The target is a MoaD family protein from Eggerthellaceae, possibly a single domain of it.

Target sequence: MLVKFFATYRQIAGCKSCDVPAPQDVLALMEELSKRWPEFRNLILNEDGTDKGDDVIIMVNGRHIEHLEGVATPLTEQDYVAVTPLVAGG

The binder is a 120-residue nanobody, which starts as: QVQLQESGGGLVQPGGSLRLSCAASGLPFRYYLISWYRQAPGKERELVATTGGPFVPDQYADSVKGRFTISRDNAKNTVSLQMNSLKPEDTAVYYCNLRYLGYRSSDNYWGQGTQVTVSS

Numbering is sequential along each chain, not by an antibody scheme. The target's site combines hydrophobic residues (L27, M30, L45, V71) with acidic ones (D25, E31, D48, D51, D54), spread over helices and loops. All structures and outcomes here come from computation, and none has been measured. Each variant mutates the incumbent, meaning the best binder so far.

## Variant 1

Q: What does R99T+Y100F+R104V do in CDR3?

A: Predicted affinity is far lower, and no reliable pose emerges. In the starting design, R99 forms a salt bridge with target D48, Y100 rests on target V71, and R104 only grazes target E66. Removing positive charges beside an acidic surface is a plausible cause, though the mutations are not tested separately.

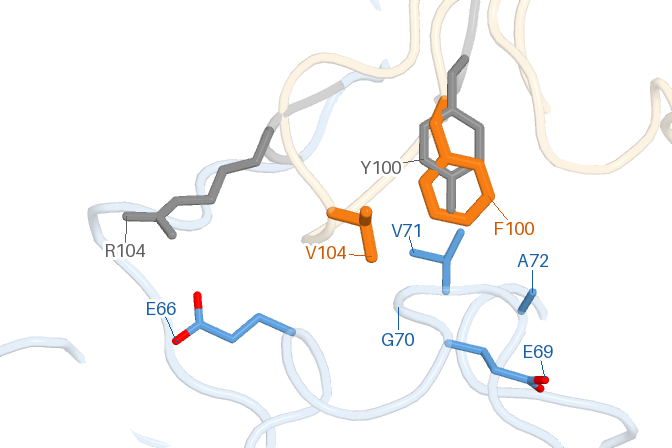
Y100F and R104V near target E66, E69 and V71, with old side chains gray, new ones orange and target residues blue. Each close-up shows one of several predicted models, with close polar atoms joined by dashes; the text goes by what most predictions agree on, which may be fewer bonds.

## Variant 2

Q: How does P54L+Y103S fare?

A: The calculation favors it, and it becomes the incumbent. In CDR2, P54 touches only target E31, whereas leucine also reaches target L27 and L45 and makes a backbone hydrogen bond with target G49. Leucine supplies a longer hydrophobic side chain and the backbone NH that proline lacks, which may explain the gain.

In CDR3, S103 trades tyrosine's contacts with target K52, G53 and D54 for hydrogen bonds to target D51, so it may contribute too. Elsewhere, binder Y100 gains a hydrogen bond to the target V71 backbone, while binder F55 leaves target M30.

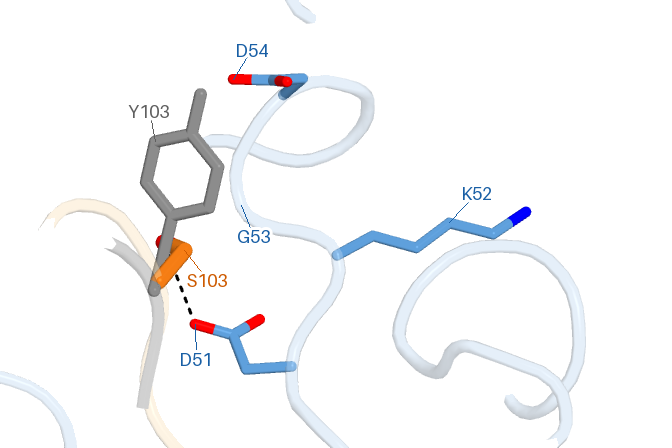
Y103S beside target D51, K52, G53 and D54.

## Variant 3

Q: What follows from L33I+L54V+Y100V?

A: Predicted affinity falls far below the incumbent's, with no dependable pose. Binder L33 is marginal to the interface, but L54 lies against target L27, E31 and L45, and Y100 hydrogen-bonds to the backbone of target E69 and V71. Short, branched valines may fail to reach these partners.

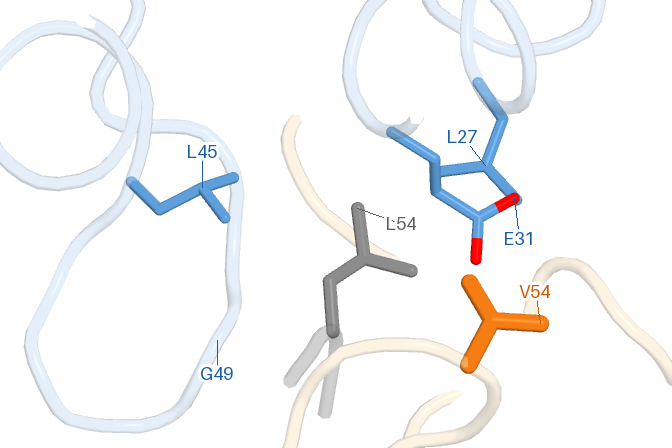
L54V overlaid on the earlier pose, with target L27, E31, L45 and G49.

## Variant 4

Q: How does L54T+R99V compare?

A: It is strongly disfavored by the calculation and cannot be placed with confidence. Threonine is shorter and more polar than leucine, probably a poor match for target L27 and L45. Valine cannot reproduce the salt bridge from R99 to target D48.

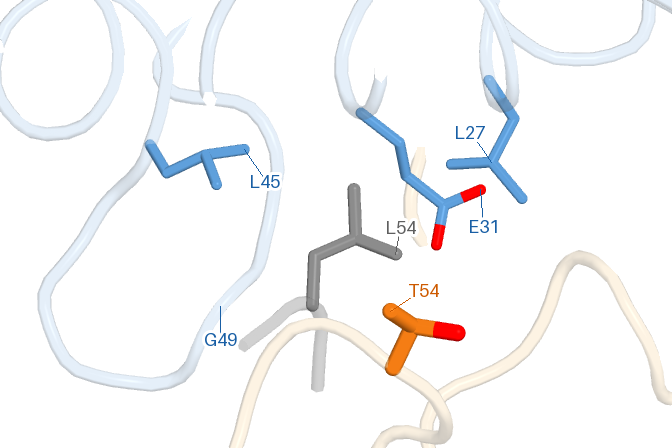
L54T on the earlier pose, near target L27, E31 and L45.

## Variant 5

Q: What happens with L54F+G102S+S103K?

A: Predicted affinity is much lower, and the pose is uncertain. Phenylalanine may be too bulky for leucine's place by target L27 and L45. In CDR3, replacing G102, which hardly meets the target, could restrict the loop, while lysine could disturb the hydrogen bonds from S103 to target D51.

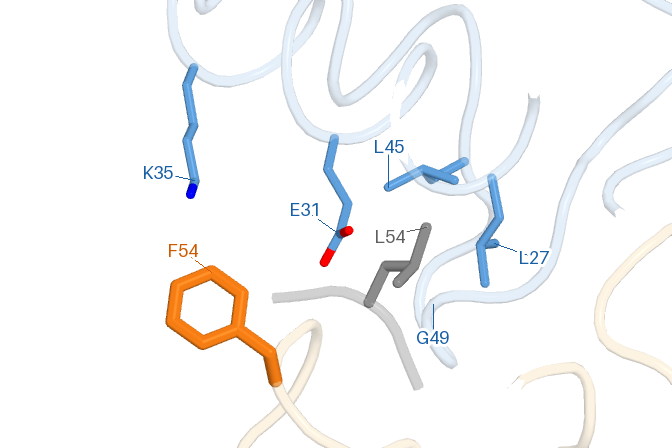
L54F superimposed on the earlier pose, with target L27, E31, K35 and L45.

## Variant 6

Q: What is the effect of Y31L+Y100I+L101M?

A: The calculation heavily disfavors it and finds no convincing pose. In the incumbent, Y31 of CDR1 hydrogen-bonds to target D25, both tyrosines contact target V71, and L101 meets target L27 and T50. Losing the aromatic rings and their hydroxyls may weaken the fit around target V71.

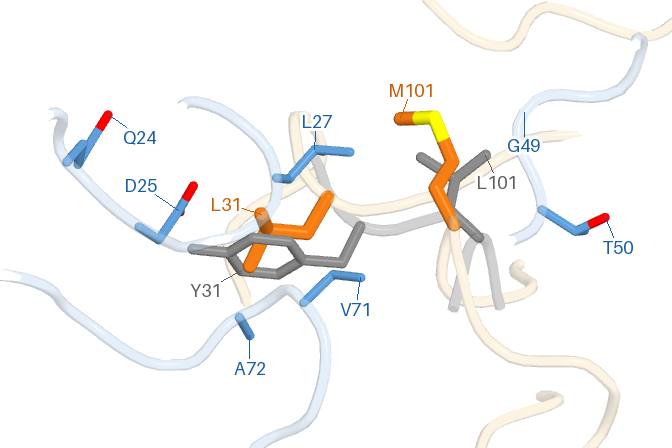
Y31L and L101M among target D25, L27, T50 and V71.

## Variant 7

Q: Where does I34G+V56A+L101M lead?

A: Predicted affinity is higher, and all three mutations carry forward. Binder position 34 has no steady target contact before or after, and A56 touches target D48 as valine does. M101 keeps the contact with target L27 and the backbone bond to target D51, though here it loses target T50.

Elsewhere, binder G53 gains a backbone hydrogen bond with target D48, binder L33 meets target T50, and binder R30 reaches target Q24. Binder Y100 loses its bond to target V71. Smaller side chains may let CDR2 settle closer, but no single mutation can be credited.

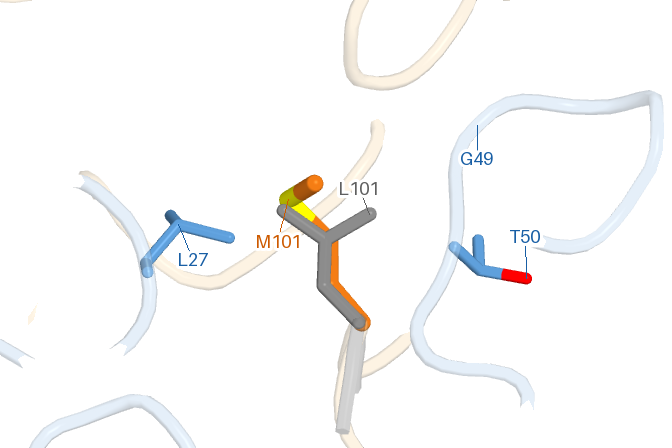
L101M beside target L27, G49 and T50.

## Variant 8

Q: What does Y31I+Y100H change?

A: Predicted affinity is lower. I31 retains the hydrophobic contacts with target L27, V71 and A72 but loses the hydrogen bond to target D25. H100 only brushes target V71, and binder R30 comes away from target L27. Both the polar bond and the coverage of this hydrophobic surface seem to matter.

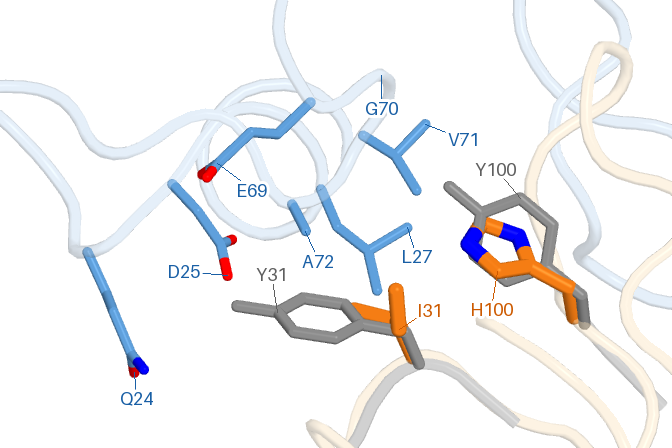
Y31I and Y100H near target D25, L27, V71 and A72.

## Variant 9

Q: How does the binder respond to G102K+S103P?

A: The pair is disfavored by the calculation. K102, like the glycine it replaces, scarcely contacts the target. P103 touches target T50 but, lacking both a hydroxyl and a backbone NH, gives up serine's hydrogen bonds to target D51. The salt bridge from binder R99 to target D48 also disappears, suggesting a shift in CDR3.

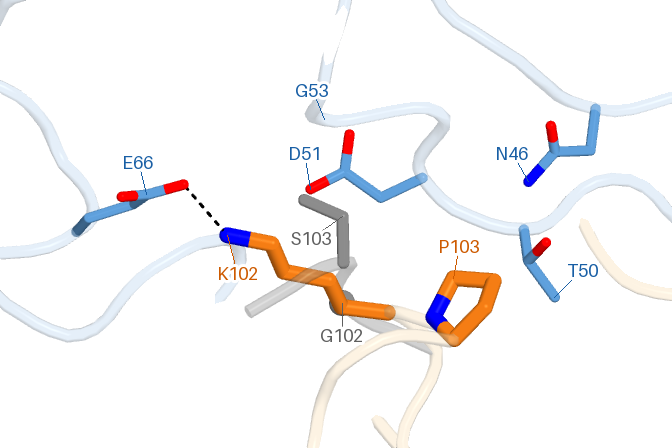
G102K and S103P near target T50, D51 and G53, with the old binder laid onto the new pose.

## Variant 10

Q: What comes of F29I+Y100F+S103F?

A: Predicted affinity is higher, making this the incumbent. F103 exchanges serine's hydrogen bonds to target D51 for contact with target G53 and D54, where glycine's exposed backbone may suit a flat ring. F100 still covers target V71, so the tyrosine hydroxyl appears dispensable. Binder position 29 makes no steady contact either way, and binder R30 loses target Q24. The contacts do not establish which mutation drives the gain.

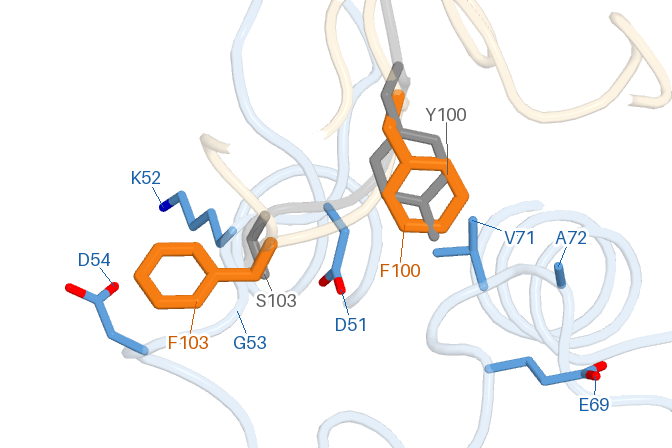
S103F and Y100F with target D51, G53, D54 and V71.

## Variant 11

Q: What about A56L+F103Y?

A: The calculation disfavors it. L56 still touches target D48, and Y103 keeps phenylalanine's contacts while adding target K52 and a backbone hydrogen bond to target D51. However, binder G53 loses its backbone bond with target D48, and binder L54 loses target M30. The larger residue at 56 may displace CDR2.

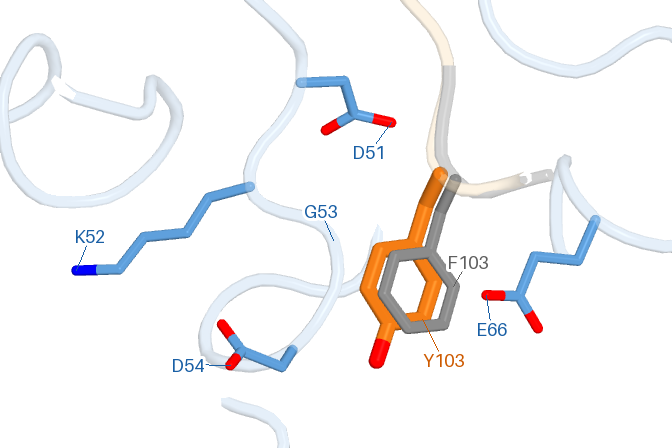
F103Y beside target D51, K52, G53 and D54.

## Variant 12

Q: How does Y31L+L54Y+F100L perform?

A: Predicted affinity is far lower, without a trustworthy pose. Leucine cannot replace the hydrogen bond from Y31 to target D25, and it may cover target V71 less well than F100. Tyrosine at 54 could crowd the patch formed by target L27, M30 and L45.

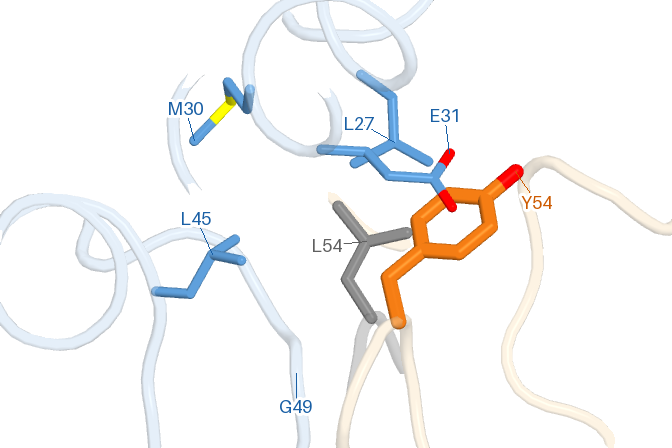
L54Y among target L27, M30, E31 and L45.

## Variant 13

Q: What results from R30Y+F55Y+M101Y?

A: It is strongly disfavored by the calculation, which leaves the pose unresolved. R30Y removes the charge that pairs with target D25. In the incumbent, F55 nestles against target E31, S34, K35, R41 and L45, and M101 against target L27 and T50. Either spot may lack room for tyrosine.

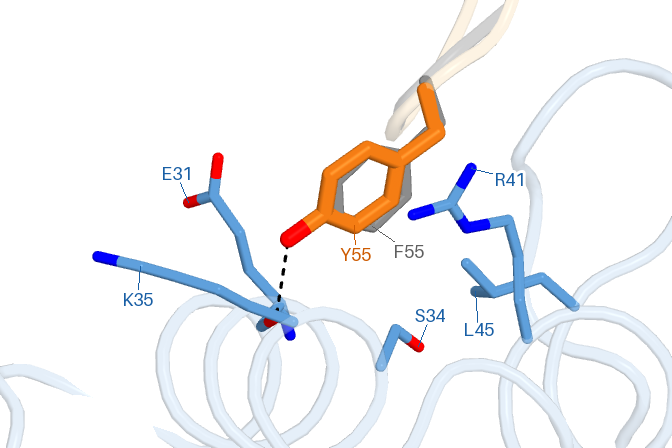
F55Y with target E31, S34, K35, R41 and L45.

## Variant 14

Q: How does L54K+F100V turn out?

A: Predicted affinity is much lower, and no clear pose appears. Lysine could in principle pair with target E31, but it would bring a charge to leucine's hydrophobic partners, target L27, M30 and L45. F100V also removes the ring lying on target V71.

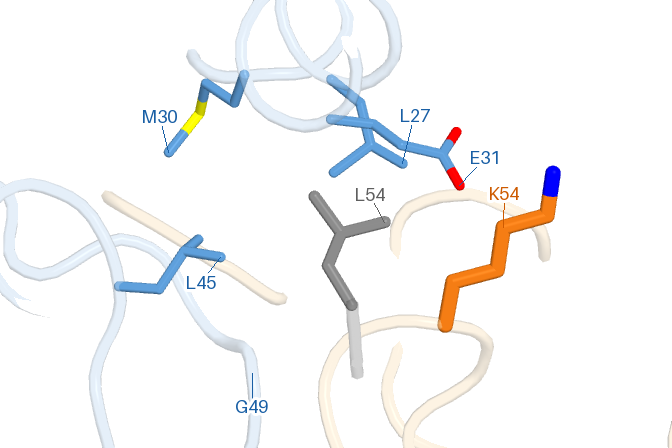
L54K overlaid on the earlier pose, near target L27, M30, E31 and L45.

## Variant 15

Q: What does L54P+M101L+F103G do?

A: The calculation disfavors it by a wide margin. P54 still touches target L27, E31 and G49, but loses target M30, L45 and the backbone bond to G49. L101 matches methionine's contacts, while G103 swaps the ring's contacts with target G53 and D54 for a backbone bond to target D51. Binder F55 also loses target L45, and binder L33 shifts from target T50 to D48. The losses point toward positions 54 and 103.

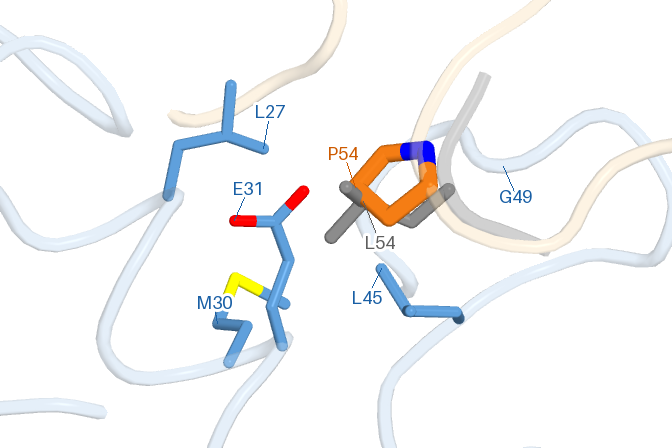
L54P beside target L27, M30, E31, L45 and G49.

## Variant 16

Q: What is the outcome of R30Y+F55Y+R104D?

A: Predicted affinity is far lower, with no credible pose. R104 only skims target L68, though aspartate adds negative charge near an acidic site. As in variant 13, the arginine that pairs with target D25 is removed and binder position 55 gains a hydroxyl. That shared pair is a likely cause, but its effects cannot be separated.

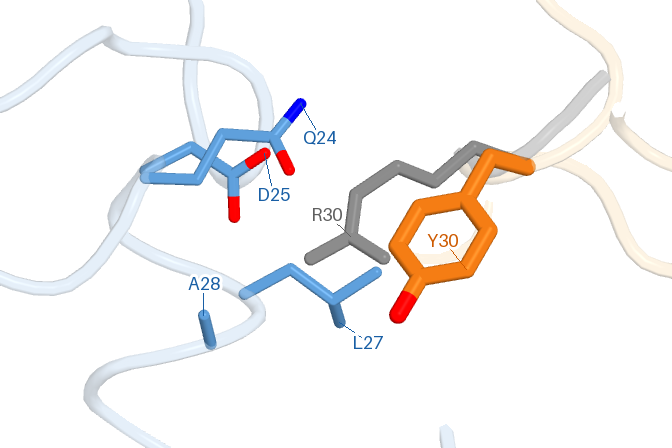
R30Y on the earlier pose, with target Q24, D25, L27 and A28.

## What the target wants

The best design is variant 10, which carries F29I+I34G+P54L+V56A+Y100F+L101M+Y103F relative to the start. Its predicted affinity is far higher than the starting design's, and its interface is modelled with confidence.

Final sequence: QVQLQESGGGLVQPGGSLRLSCAASGLPIRYYLGSWYRQAPGKERELVATTGGLFAPDQYADSVKGRFTISRDNAKNTVSLQMNSLKPEDTAVYYCNLRFMGFRSSDNYWGQGTQVTVSS

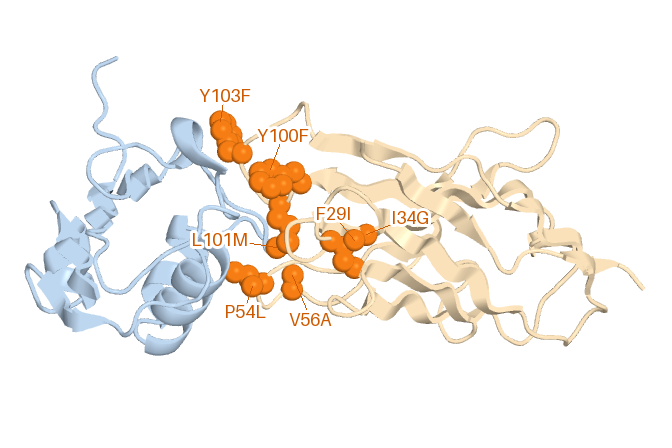
The final complex, with the target pale blue, the binder pale orange and side chains that differ from the start as orange spheres.

Because every variant combines mutations, preferences at single positions are inferences. In CDR1, the predictions favor R30 and Y31, which offer target D25 a charge and a hydrogen bond while covering target L27. In CDR2, they favor leucine at 54 against target L27, M30 and L45, with phenylalanine at 55. A small residue at 56 accompanies backbone pairing between this loop and target D48 and G49.

In CDR3, the predictions favor R99 opposite target D48, phenylalanine or tyrosine at 100 on target V71, and methionine or leucine at 101 on target L27, its backbone bonded to target D51. Phenylalanine at 103 lies over target G53 and D54, although serine also appears there in favored designs.

The calculation disfavors combinations that remove binder R30 or R99, put aliphatic residues at 31 or 100, or place proline at 103. It also disfavors every variant that replaces binder L54, whether with a smaller, aromatic or charged residue.